Our target was the class three stress gene repressor from Negativicutes.

Target sequence: MSNIADLIEDYILRRLAAEQNRKVELKRSDIADEISCAPSQISYVLSTRFTQDKGFVVESRRGLGGFIRIGRVPLQDLIYQDILAKINTETTFDDFRNIIHYLYKREIIKKREAALMLQTISVVFDKLKPDDRVELMKSLILTLANFA

Starting minibinder: SKEELEKDIKKAIALLEKAGKYSPDDKESIEKLIALAKSIPDIPDDPDALDKVYSEMVTEINKILKSKKLSVKALQYLLAAIIIISRVFDRLAN

Structure prediction before any mutation:
């Protein structure tokens, strides 16, 4: 027997799938009517199962009479977030090259920008302090994410 | 789209201007990069002409990278501009 939280989750996932996993706007009343659940149960599911670390973006607006907007974090944004979390002072140039190669293989970046970024970083990498390397590499990844 | 191209070029120029602020010793190379970026809409529809301008930009980039007083901030702005410029050239090549 599925519990109420599972039913709420399944409803939201079905609505997302109907919108090709883009943003969907849901009324709390529609969920309550379908599932016969309390508002607190909806909030619980949103806060525990539809989180950013699980690939979701949830917006809830008090002024919209209980509307909820849910979308999946685009796969490309998840990739950038994962890369940013892994870059640290122990990251080598070979590690960075593998990151750029991965982005190129995923067709997130193209040949010219991959080649020029690698050429640029290769010239300066050993001249920079570890903290400056991290700052530069993260800034580059953030730039790619914002210009995507 | 032509509107997107011109917007990206303007953005790249603004980033190059900021890089120059943080790397005054590289002003000549940065000014050449800005001039080359401004020339992009006027490049003939010819693969050799496109490659020539791109190669000139890479030459000036390499001069800046060999600079002995290159701040992380200047590098950040330069790389952001480089990303935009690379994408502009990829769109023109296709």
């Amino acid at each position: 027997m599925s519990n109420i939280a599972d039913l709420i989750e399944d409803y939201i996932l079905r609505r997302l799938a109907a919108e090709q996993n883009r943003k969907v706007e849901l009324k709390r009343s529609d969920i309550a009517d379908e599932i016969s659940c309390a508002p607190s149960q909806i909030s619980y599911v949103l806060s525990t199962r539809f989180t950013q670390d699980k690939g979701f973006v949830v917006e809830s607006r008090r002024g919209l009479g209980g509307f909820i907007r849910i979308g999946r974090v685009p796969l490309q944004d998840l990739i950038y977030q994962d890369i940013l979390a892994k870059i640290n002072t122990e990251t080598t140039f070979d590690d960075f090259r593998n990151i750029i190669h991965y982005l190129y293989k995923r067709e997130i970046i193209k040949k010219r920008e991959a080649a020029l970024m690698l050429q640029t970083i290769s010239v300066v990498f050993d001249k920079l302090k570890p903290d400056d390397r991290v700052e530069l590499m993260k800034s580059l990844i953030l730039t790619l994410a914002n210009f995507a | 789209s032509k509107e997107e191209l011109e917007k990206d070029i303007k953005k790249a120029i603004a980033l190059l201007e900021k890089a120059g602020k943080y790397s005054p010793d590289d002003k000549e190379s940065i000014e050449k990069l800005i001039a080359l970026a401004k020339s992009i809409p006027d490049i003939p529809d010819d693969p050799d002409a496109l490659d020539k301008v791109y190669s000139e930009m890479v030459t000036e980039i390499n001069k800046i990278l060999k600079s002995k007083k290159l701040s992380v901030k200047a590098l950040q702005y330069l790389l952001a501009a480089i990303i935009i410029i690379s994408r502009v050239f990829d769109r023109l090549a296709n």

Every structure and binding outcome here was computed rather than measured.

## Variant 1

With L15A+L79V+I83L, the modelled complex seemed more loosely bound, so the start remained our working design. On binder helix 4, Leu79 had touched the target's Thr120, Leu136 and Leu140, whereas the shorter valine reached only Leu140. Binder Leu83 traded Leu140 for Glu113 and Phe147, and position 15 had no steady contact. Thinner packing at 79 may have contributed.

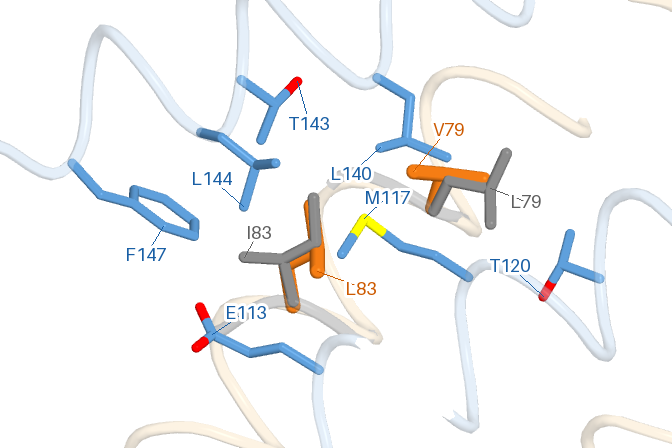
I83L and L79V near target Met117, Thr120 and Leu140, with old side chains gray, new ones orange and target residues blue. Throughout, dashed lines are the polar contacts of just the one model drawn; the text counts only contacts that most of the models share.

## Variant 2

Following L65F+L75N, the binder was predicted to bind far more weakly. Phe65, on its helix 3, added a contact with target Val124. On helix 4, however, Leu75 had nestled against the target's Val124, Leu128 and Leu136, and asparagine kept only Leu136. A polar amide probably suited that greasy patch poorly.

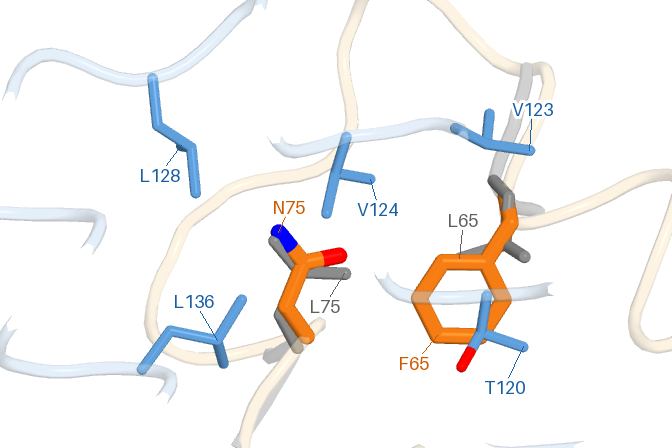
L65F and L75N beside target Val123, Val124, Leu128 and Leu136.

## Variant 3

For I61T+L79T+A80S+R87L, predicted affinity came back about flat. Binder Leu87 still lay against target Glu113 and Phe147, but without arginine's salt bridge and backbone hydrogen bond. Perhaps in compensation, binder Ser80 gained a hydrogen bond to target Thr143. Threonine at 79 kept all of leucine's partners, and position 61 made no lasting contact.

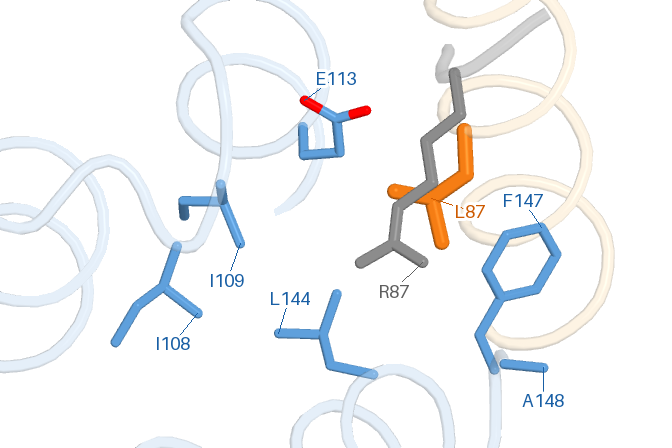
R87L near target Glu113, Leu144 and Phe147.

## Variant 4

With Y54L+I83V, the computed complex seemed about as tightly bound. Leu54, on binder helix 3, kept target Arg112 but lost Leu116. Binder Val83 let go of target Leu140 while holding Met117, Thr143 and Leu144. Apparently these smaller hydrophobic residues preserved enough packing.

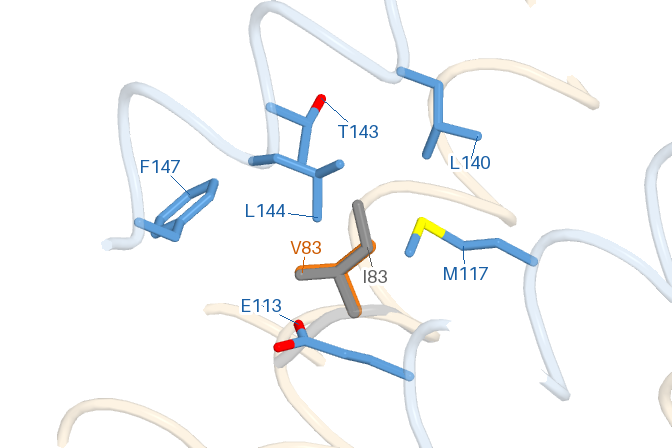
I83V among target Met117, Leu140, Thr143 and Leu144.

## Variant 5

Following A14D+V72I+S86A+D90S, the binder was expected to hold on about as strongly as before. Its Ser90 gave up aspartate's salt bridge to target Arg112, while its Ile72 exchanged target Glu135 for the hydrophobic Leu136, possibly offsetting the loss. Binder Ala86 kept serine's neighbours, and position 14 stayed out of the interface.

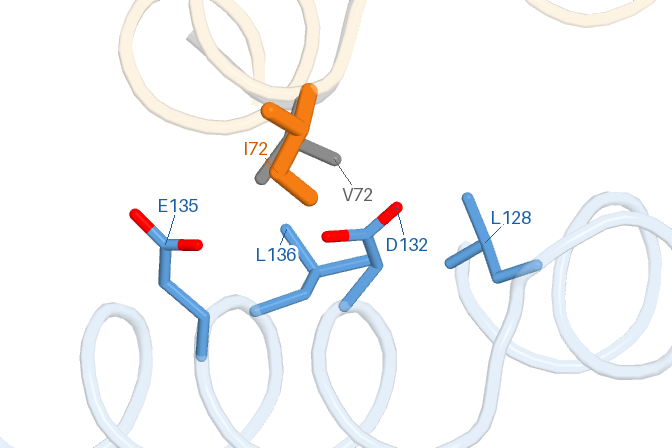
V72I beside target Asp132, Glu135 and Leu136.

## Variant 6

For L75F+R87K+D90M, predicted affinity went sharply down. Binder Leu75 had occupied a hydrophobic patch, while Arg87 and Asp90 had paired with target Glu113 and Arg112. The variant could not be placed reliably, so there were no new contacts to explain the drop.

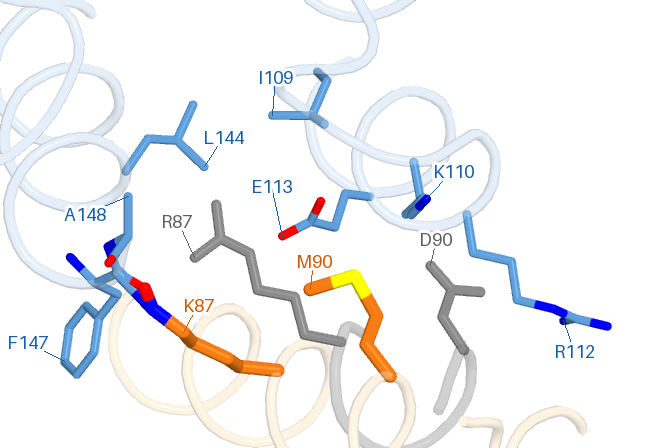
R87K and D90M near target Lys110, Arg112, Glu113 and Phe147.

## Variant 7

With I13V+V72S+S86A+D90S, the modelled complex seemed looser. The salt bridge to target Arg112 disappeared again, but variant 5 had tolerated the same substitutions at 86 and 90. Since binder position 13 made no steady contact, suspicion fell on 72, where valine had rested against target Asp132 and Glu135 and the small, polar serine only grazed them.

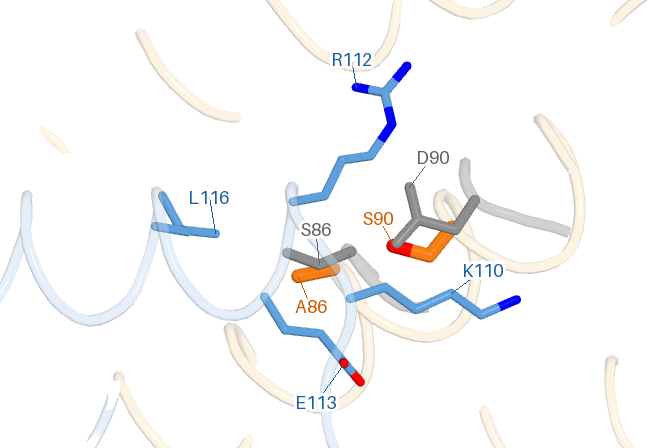
S86A and D90S beside target Lys110, Arg112 and Glu113.

## Variant 8

Following L75F+R87E, predicted binding was far weaker, with no trustworthy arrangement of the complex. Glutamate at binder position 87 might have repelled target Glu113, arginine's former partner. But L75F had now appeared in two large losses, suggesting that the ring fitted poorly where leucine had met target Val124, Leu128 and Leu136.

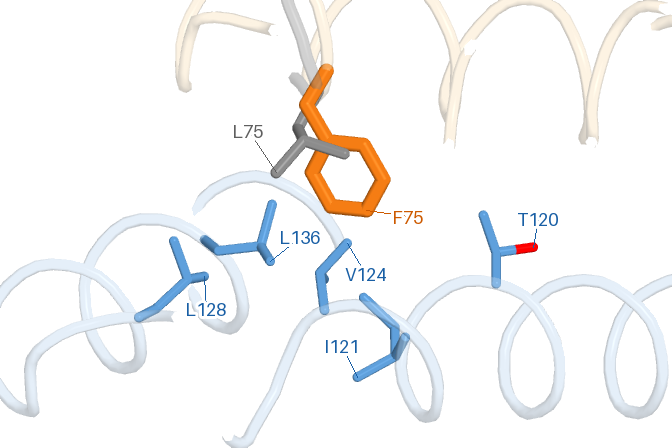
L75F near target Val124, Leu128 and Leu136.

## Variant 9

For K11W+Q76F+F89E+N94M, computed affinity fell steeply. Binder Gln76 had made a hydrogen bond to target Glu135, which phenylalanine could not supply. The binder's Lys11 and Phe89 had touched target Phe147 and Arg112, and its Asn94 had brushed Lys110. Without a dependable model, the cause remained open.

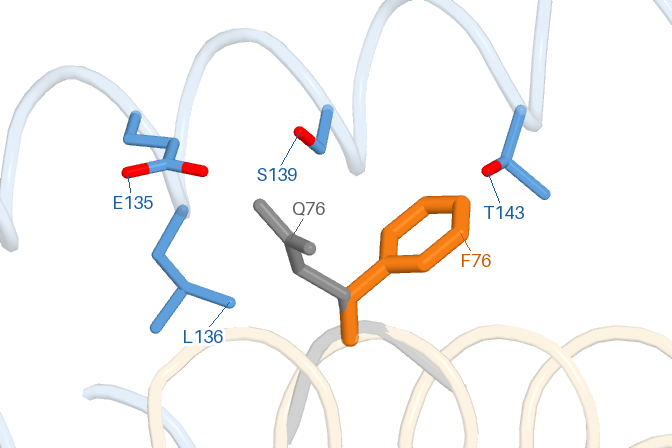
Q76F beside target Glu135 and Ser139.

## Variant 10

With Y54E+V72E+I83F, the complex was predicted to be much looser, and its geometry was uncertain. Binder Glu72 might have been repelled by target Asp132 and Glu135, and Phe83 might have crowded isoleucine's site by target Met117 and Leu144. Position 54 also lost the ring that had lain against target Arg112 and Leu116.

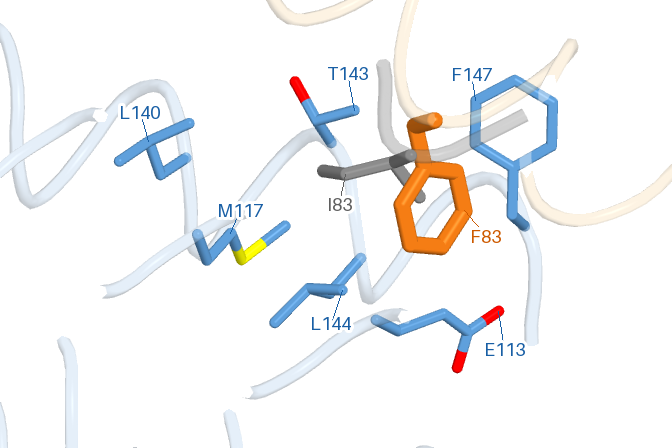
I83F among target Met117, Leu140 and Leu144.

## Variant 11

Following V58L+I82A, the binder was predicted to bind more strongly, and this became the working design. Local contacts explained little: position 58, on binder helix 3, still skimmed target Leu116 and Gln119, and 82, on helix 4, still touched Leu116.

Elsewhere, binder Leu65 reached target Val124 and binder Arg87 hydrogen-bonded to the backbone of target Leu144, while binder Asn62 lost its bond to Gln119. Enlarging one side chain and shrinking the other may have let the helices settle differently.

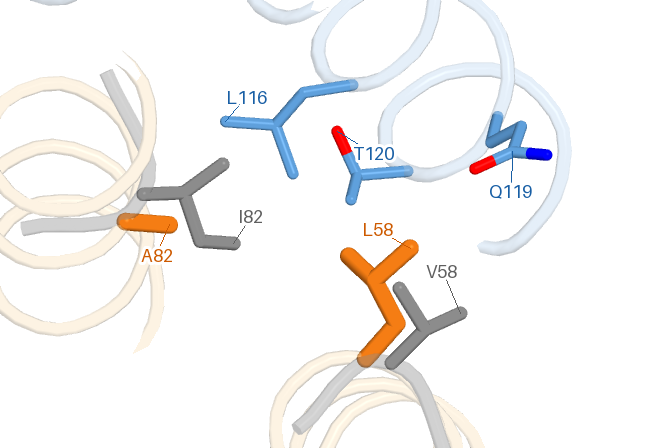
I82A and V58L near target Leu116, Gln119 and Thr120.

## Variant 12

For V72F+I83L+R87M, predicted affinity went up, and all three substitutions were carried forward. Binder Phe72 added target Leu128 and Leu136 to valine's contacts, and binder Leu83 added Glu113, Leu116 and Leu140 to isoleucine's. Methionine at 87 surrendered arginine's salt bridge and hydrogen bonds but stayed against target Glu113, Leu144 and Phe147. Broader hydrophobic packing plausibly outweighed the polar losses.

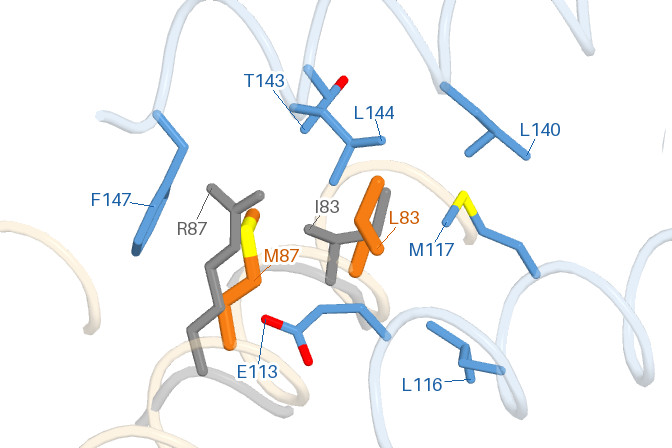
I83L and R87M among target Glu113, Leu116, Leu140, Leu144 and Phe147.

## Variant 13

With L75M+I84F, the modelled complex seemed more loosely bound than the working design. Binder Met75 kept target Val124 and Leu128 but lost Leu136, hinting that branched leucine filled the patch better. Binder Phe84 retained target Thr143 and Phe147, although binder Arg91 slipped off Phe147. Either substitution could have been responsible.

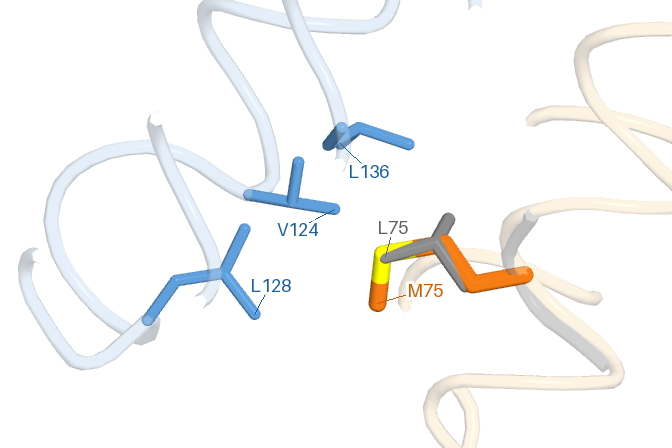
L75M beside target Val124, Leu128 and Leu136.

## Variant 14

Following K11A+A80Q+D90S+N94D, computed binding was stronger, and all four joined the working design. Binder Asp90 had formed a salt bridge with target Arg112 but sat near the negative Glu113. Serine dropped the bridge and hydrogen-bonded to Glu113, probably easing repulsion. At the binder's tail, Asp94 turned a glancing contact with target Lys110 into a salt bridge. Binder Ala11 gained target Phe147, while position 80 remained peripheral. No single substitution could take the credit.

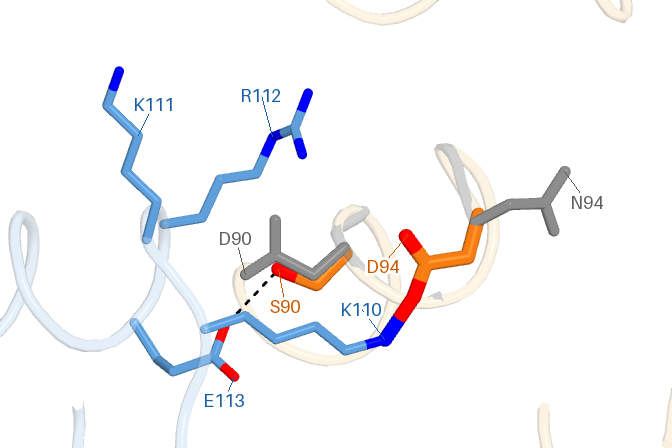
D90S and N94D near target Lys110, Arg112 and Glu113.

## Variant 15

For Y54D+Q76H+L79V+L83V, predicted affinity dropped sharply. Binder Asp54 gained a salt bridge to target Arg112, but His76 lacked glutamine's hydrogen bond to target Glu135. Valine at 79 traded target Thr120 for Leu140, and valine at 83 lost Glu113, Leu116 and Leu140. Variant 4 had tolerated valine at 83, so the damage may have come from shortening both central residues, or from the other substitutions.

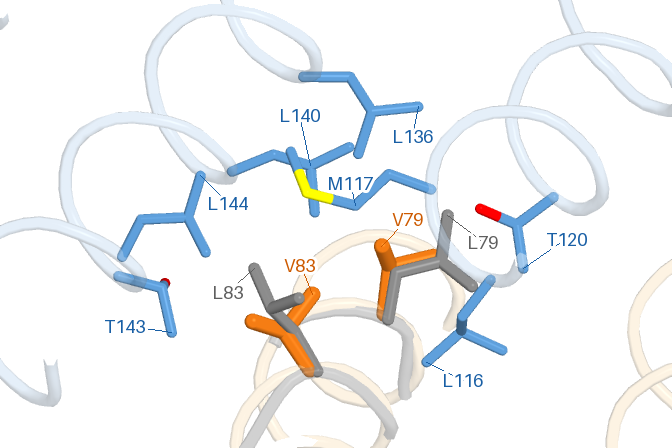
L83V and L79V among target Leu116, Thr120, Leu136 and Leu140.

## What the predictions favored

The best design was variant 14, which included the substitutions of variants 11 and 12 and was predicted to bind far more strongly than the start.

Final sequence: SKEELEKDIKAAIALLEKAGKYSPDDKESIEKLIALAKSIPDIPDDPDALDKVYSEMLTEINKILKSKKLSFKALQYLLQAALIISMVFSRLAD

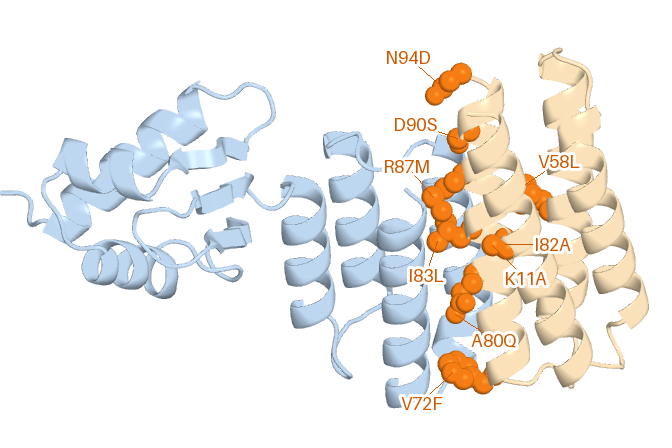
The final complex, with the target pale blue, the binder pale orange and side chains that differ from the start as orange spheres.

So what did this target want? The predictions favored a hydrophobic face on binder helix 4, with Phe72 and Leu75 against target Leu128 and Leu136, Leu79 against Thr120 and Leu136, Leu83 against Met117 and Leu140, and Met87 against Leu144 and Phe147. They also favored a small Ala82 paired with Leu58 in the binder. Polar binder residues met the target's charges: Gln76 with Glu135, Ser90 with Glu113 and Asp94 with Lys110.

The changes to avoid appeared to be replacing Leu75 or Gln76, or placing serine or glutamate at 72, valine at 79, phenylalanine at 83 or an acid at 54 or 87. Because substitutions always came in groups, each of these preferences remained an inference.